Client: My target is a TIGR00288 family NYN domain-containing protein: MAVLDALKGAFAKKSERNIACFVDGPNIMRKELGIDLDKVKKKLMKYGRIKVAKVFLDQFASDKLIEAVANQGFEVVIVPSDVDVAMAVDATQFVFNDKIDVIAIVSRDSDFKPVLAKAKEYGKETIVAATEPDFSAALKNSADIVIDVRE

The starting minibinder has 93 residues: STPVMREDREIIALIREMLREYKADPDGFSRNVGSPAAALRLLQGYLPAKEAQRAAGDPNAIYTDEDFALIREMIDVLKIALARQRAAEAANN

Predicted complex (target, then binder):
């Protein structure tokens, strides 16, 4: 682990830091939650530049949802099985990426706590973004920054 | 010198620079530093590892008592910056 590079990233001004953002589509992209991905991006941009932006969807996602996500500038990742596992594996790859300073998880689900813990271990800043209801307290307590995406 | 020694020299130089910036503008430093939480976690692990390295007589151990004092000062500064950033975030929520 290169302590110098991690320290440089941590000391860098917020506007110069690189964010990898991962969205748990089945959990957060629900009609009743009224989530606006452009608003999510704007809130994250306060903490750096978004270099990676991915939305994970299951195989039942409508063409309309897929198109809307892509039109908002997110990479769409369709997962035929457990979205949580696929997203956790993919996000963890960026924890080890020296060009990424911030790991942002957009989900209410505490299953992503291990990703945040690993990110902290590797000197990354951690953000969790979601909204009520069911925004896990355990997940919120695991992140450096908690964003409510409806406010 | 070894890669470890070169990295350690660069780390202490970076800390000196950050302390200079803090002393010139403490409020500005606290607002603008990217992640005091991440930096604090890194240094809180790094400091005792380097203290142990010197205590063991490791020939790569280059830090003086003055260097360790700078690292401790940076840790104190980061605690202040973290508290201020958390307070600002609470006010925005």
């Amino acid at each position: 682990m290169a302590v110098l590079d991690a320290l440089k990233g941590a000391f860098a001004k917020k506007s110069e830091r690189n964010i990898a953002c991962f969205v748990d589509g089945p959990n957060i992209m629900r009609k009743e939650l009224g989530i606006d991905l452009d608003k999510v991006k704007k809130k994250l941009m306060k903490y750096g530049r978004i270099k990676v932006a991915k939305v994970f969807l299951d195989q039942f996602a409508s063409d309309k949802l897929i198109e809307a996500v892509a039109n908002q500038g997110f990479e769409v990742v369709i997962v035929p099985s457990d979205v949580d596992v696929a997203m956790a594996v993919d996000a963890t790859q960026f924890v080890f990426n020296d060009k990424i300073d911030v790991i942002a998880i957009v989900s209410r689900d505490s299953d992503f706590k291990p990703v945040l813990a690993k990110a902290k271990e590797y000197g990354k800043e951690t953000i969790v973004a979601a909204t009520e209801p069911d925004f896990s307290a355990a997940l919120k307590n695991s992140a450096d920054i908690v964003i409510d995406v409806r406010e | 010198s070894t890669p470890v020694m070169r990295e350690d020299r660069e780390i202490i130089a970076l800390i000196r620079e950050m302390l200079r910036e803090y002393k010139a503008d403490p409020d500005g430093f606290s607002r603008n530093v990217g992640s005091p939480a991440a930096a604090l976690r890194l240094l809180q692990g790094y400091l005792p590892a380097k203290e142990a390295q010197r205590a063991a007589g490791d020939p790569n151990a280059i830090y003086t008592d003055e260097d360790f004092a700078l690292i401790r000062e940076m840790i104190d500064v980061l605690k202040i910056a973290l508290a201020r950033q958390r307070a600002a975030e609470a006010a925005n929520n």

What does the site look like?

Consultant: Binder helices 1, 3 and 4 gather around a hydrophobic target helix bearing V3, L4, L7 and F11. The binder's G34–S35 loop hydrogen-bonds to the target backbone, and its S35 and R41 reach target E125 and D144, respectively. Every structure and binding effect here is computed, not measured.

Client: Binder A39, in helix 3, rests against target F11. Might the A39→I mutant be expected to bind more poorly?

Consultant: Yes, poorer binding is expected. Isoleucine touches target A10 and F11, but binder L78 loses F11, suggesting that the branched side chain crowds its neighbours. The starting design remains the current lead.

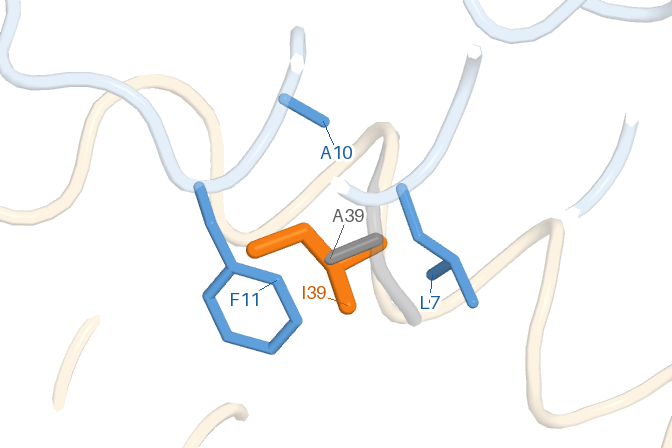
A39→I beside target L7, A10 and F11, with the old side chain gray, the new one orange and target residues blue. The close-ups each come from a single predicted structure, whose polar contacts are dashed; a bond that most other predictions lack is treated as absent in the text.

Client: Binder L14 in helix 1 contacts target L7, K8 and F11, while L42 in helix 3 contacts target A6, L7 and G123. What are L14→F and L42→R likely to do to binding?

Consultant: Likely diminish it, so neither is kept. Phenylalanine adds target L4, which binder E7 stops packing against, and arginine meets target V3 and L7. Either extra bulk or charge on a hydrophobic surface could be responsible.

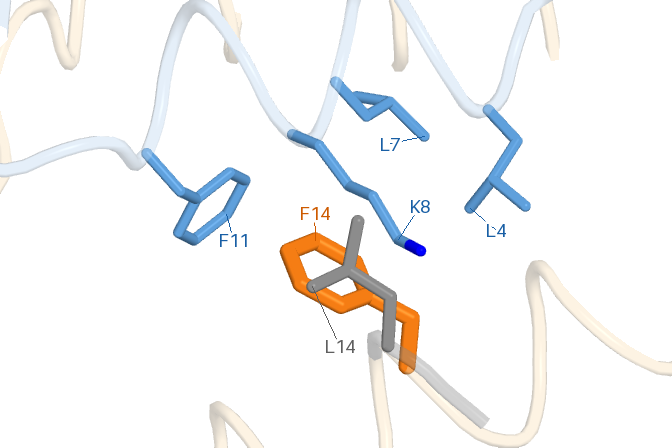
L14→F with target L4, L7, K8 and F11.

Client: Binder M18 in helix 1 touches target F11, and A38 in helix 3 only grazes target A10 and G123 through E125. With M18→Q and A38→V, would binding get stronger?

Consultant: Yes, it is predicted to strengthen, making this the current lead. Glutamine keeps F11, valine settles against A10, G123 and E125, and binder Q85 and E89 gain hydrogen bonds to target K14 and Y47. Valine plausibly fills a gap, though the substitutions' effects cannot be separated.

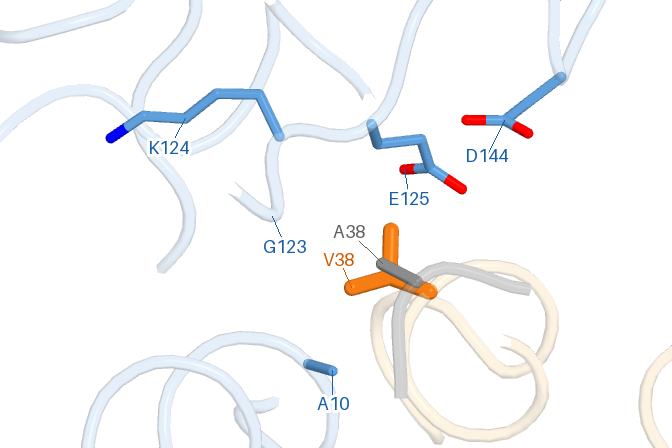
A38→V with target A10, G123, K124, E125 and D144.

Client: Binder R84, in helix 4, has no lasting target contact. Would the design bind better or worse after R84→Q?

Consultant: Better, by prediction, so Q84 joins the current lead. It has no lasting contact either, so the contacts don't explain the gain.

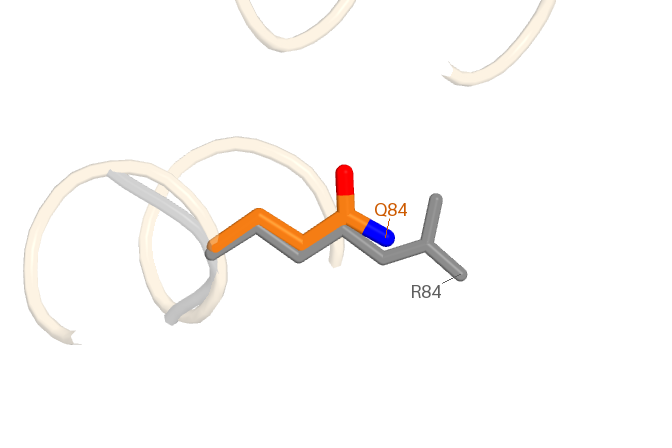
R84→Q, with no target residue near enough to draw.

Client: Binder Q18 touches target F11, while G45 in helix 3 makes no consistent contact. Might Q18→N with G45→P be expected to bind more poorly?

Consultant: No; it should bind better, and both carry forward. Asparagine retains F11, binder A39 eases off it, and binder Q85 now lies against target K14. Proline makes no consistent contact but might restrict the backbone usefully. Neither substitution earns the credit alone.

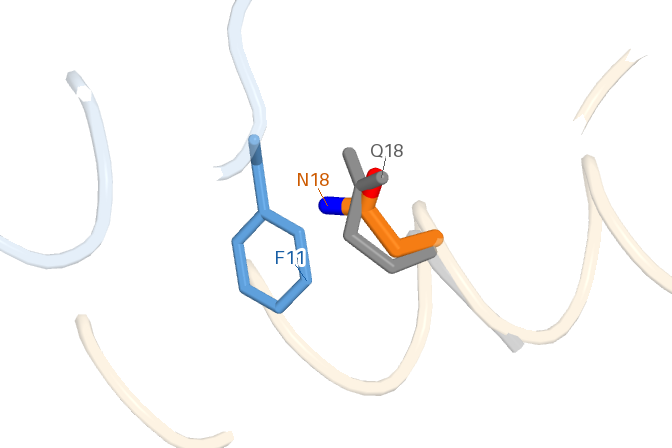
Q18→N with target F11.

Client: Binder Q85 in helix 4 hydrogen-bonds to target K14, and the terminal N93 brushes target K43 and E151. What are Q85→E and N93→Q likely to do to binding?

Consultant: Likely nothing, so the current lead stands. Glutamate forms a salt bridge with K14 but sits near target E125, so attraction and repulsion may cancel. Binder Q93 only skims the surface.

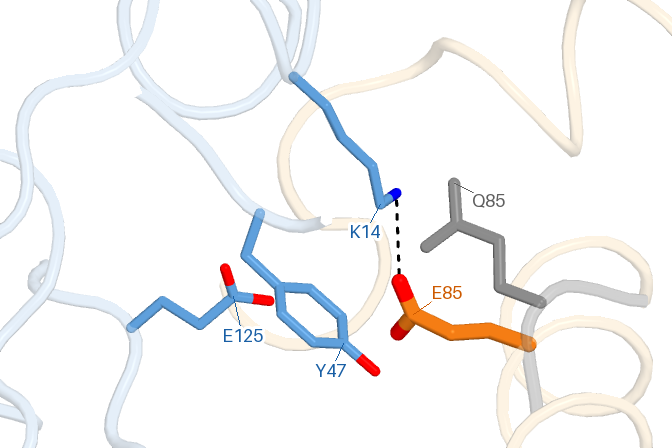
Q85→E with target K14, Y47 and E125.

Client: The backbone of binder G34 hydrogen-bonds to target A10, A12 and K14. Binder R41, in helix 3, salt-bridges to target D144, bonds to the K124 backbone and lies against K120. Would G34→N with R41→A strengthen binding?

Consultant: No, it is predicted to weaken greatly, and both are dropped. Asparagine adds hydrogen bonds to target G9 and R17, but alanine loses all of arginine's contacts, and binder S35 lets go of target E125. Those losses probably outweigh the additions.

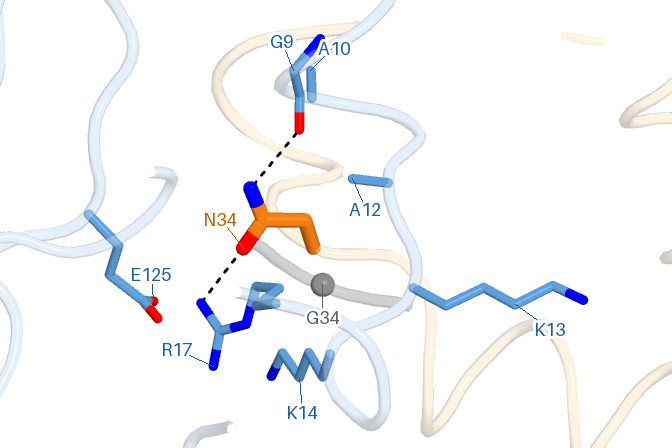
G34→N with target G9, A10, A12, K14 and R17.

Client: Binder L14 sits against target L7, K8 and F11. Would binding be better or worse after L14→W alone?

Consultant: Worse, the prediction says, so leucine stays. Tryptophan adds target L4, but the backbone pairing shifts: binder N32 loses target K14, and binder G34 trades target A10 for F11. The large ring may displace the target helix.

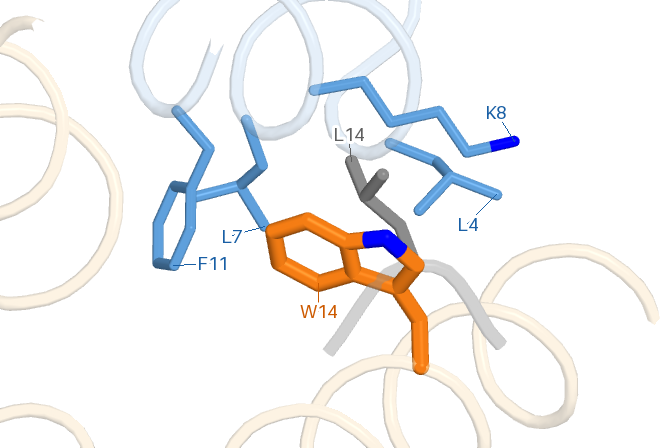
L14→W with target L4, L7, K8 and F11.

Client: Binder R41 pairs with target D144, and binder L42 covers target A6 and L7. Might R41→E with L42→M be expected to bind more poorly?

Consultant: Yes, far poorer binding is expected, and neither is kept. Methionine preserves leucine's contacts, whereas glutamate loses arginine's and puts negative charge beside D144. Charge reversal is the likelier cause.

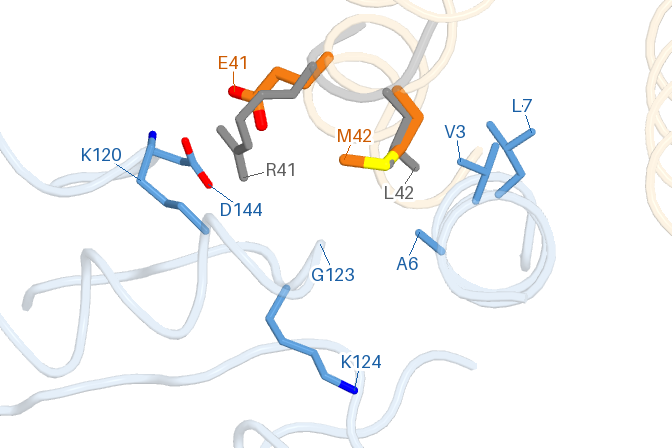
R41→E and L42→M with target A6, L7, K120, K124 and D144.

Client: Binder N18 contacts target F11, and binder N93 grazes target K43 and E151. What are N18→Q and N93→Q likely to do to binding?

Consultant: Likely nothing, leaving the current lead unchanged. Q18 keeps F11 and Q93 brushes E151, although some contacts with target K14 lapse. Either amide seems acceptable at position 18.

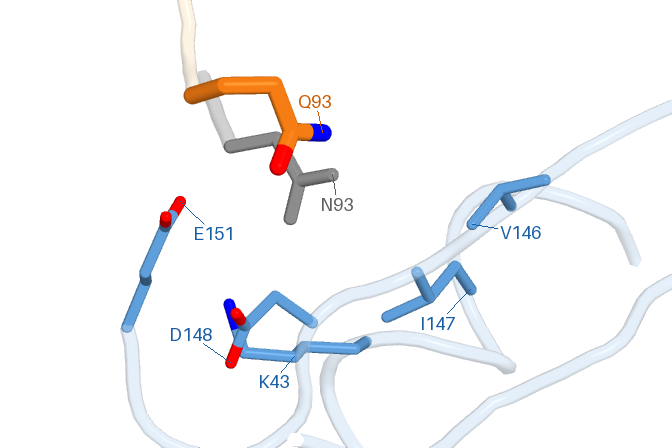
N93→Q with target K43, V146, I147, D148 and E151.

Client: Binder Q85 leans on and hydrogen-bonds to target K14. If the binder carried Q85→H, would binding get stronger?

Consultant: No, predicted binding stays about the same, so glutamine remains. Histidine hardly reaches K14, and binder E89 loses target Y47, suggesting that these contacts contribute little.

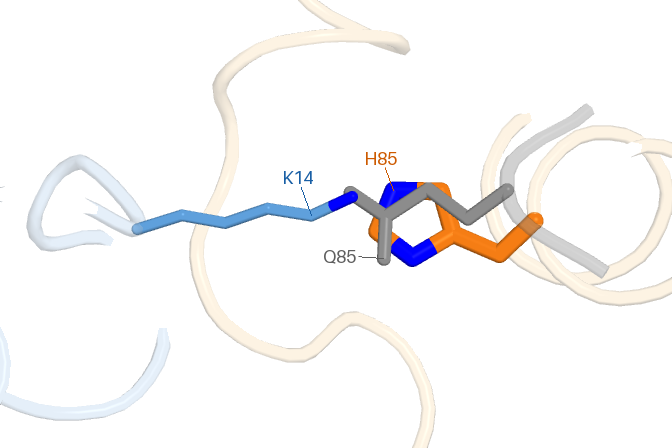
Q85→H with target K14.

Client: Binder R41 engages target K120, K124 and D144. Would binding be better or worse after R41→L alone?

Consultant: Much worse, by prediction, so arginine stays. Leucine holds none of those contacts, and binder V38 and Y46 lose target E125 and V3. This mutant isolates position 41, where arginine's reach and positive charge appear important, consistent with the alanine and glutamate mutants.

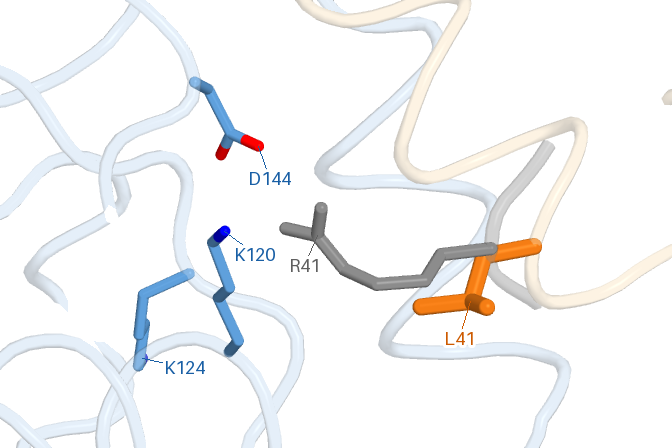
R41→L with target K120, K124 and D144.

Client: Binder L14 contacts target L7, K8 and F11, while binder A39 now just skims target L7, A10 and F11. Might L14→F with A39→F be expected to bind more poorly?

Consultant: Yes, much poorer binding is expected, and both are discarded. No reliable bound arrangement emerges, so there are no contacts to interpret. Overcrowding near F11 would fit the earlier enlargements at both positions.

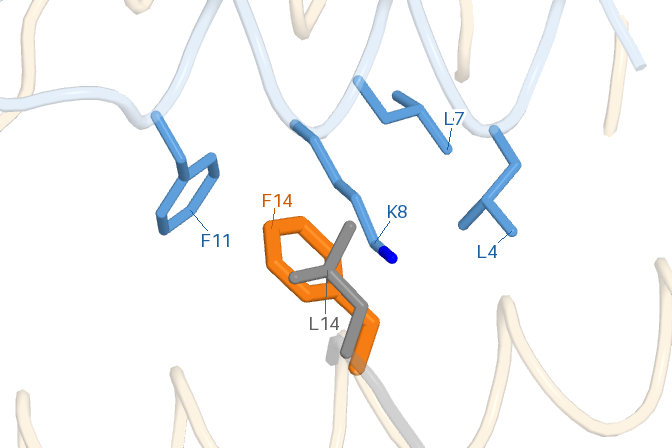
L14→F with target L4, L7, K8 and F11.

Client: Binder S35, in the loop, hydrogen-bonds to target E125 and pairs backbones with target A10. What's S35→N likely to do to binding?

Consultant: Likely diminish it sharply, so serine stays. Asparagine keeps the A10 bond but loses E125, and binder V38 and R41 slip off target E125 and K120. Serine's small hydroxyl probably fits where a longer amide cannot.

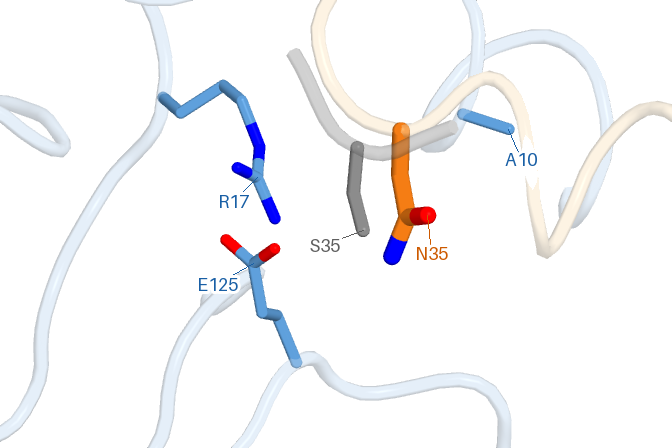
S35→N with target A10, R17 and E125.

Client: Binder G34 bonds to target A10, A12 and K14, and binder S35 to target A10 and E125. With G34→Y and S35→Y, would binding get stronger?

Consultant: No, a large weakening is predicted, and neither carries forward. Y34 contacts target A12 and R17 and bonds to E125, but binder Y35 and V38 both lose E125. Two rings may be too bulky for this close-fitting loop.

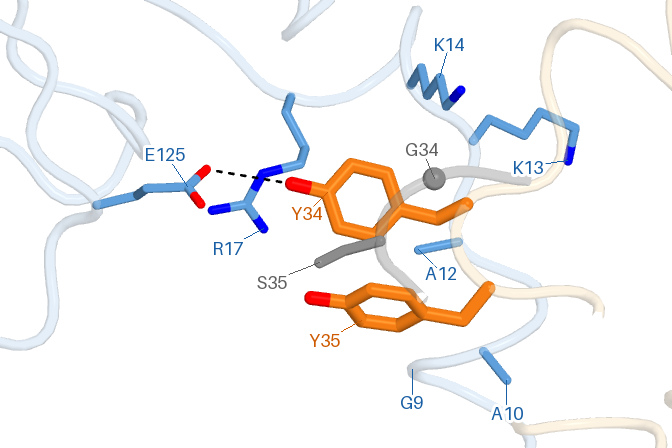
G34→Y and S35→Y with target A10, A12, K14, R17 and E125.

Client: Which design comes out best overall?

Consultant: The one carrying M18→N, A38→V, G45→P and R84→Q. It is predicted to bind far better than the start, with a confidently modelled interface: STPVMREDREIIALIRENLREYKADPDGFSRNVGSPAVALRLLQPYLPAKEAQRAAGDPNAIYTDEDFALIREMIDVLKIALAQQRAAEAANN

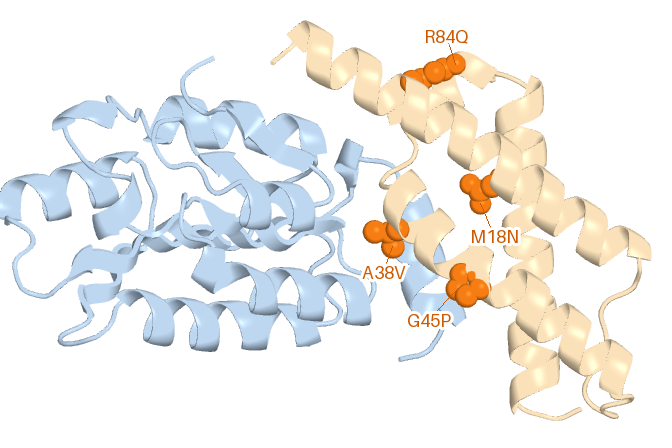
The final complex, with the target pale blue, the binder pale orange and side chains that differ from the start as orange spheres.

Client: So what does this target want from a binder?

Consultant: The predictions favor a snug hydrophobic surface around target V3, L4, L7 and F11, with leucine at binder positions 14 and 42 and alanine at 39. Binder I11, V33, L43, Y46, M74 and L78 complete that surface, though no mutant tests them.

Alongside it, they favor a small G34–S35 loop that pairs with the target backbone and offers target E125 a hydroxyl, plus arginine at binder position 41 for target D144. Valine at 38, an amide at 18 and proline at 45 are favored as parts of paired substitutions, and glutamine at 84 on its own. Binder positions 85 and 93 seem tolerant.

The predictions disfavor extra bulk at binder positions 14, 35 and 39, and every tested replacement of R41. Larger residues at 34 and charge at 42 are also suspect, though each appears only alongside another substitution.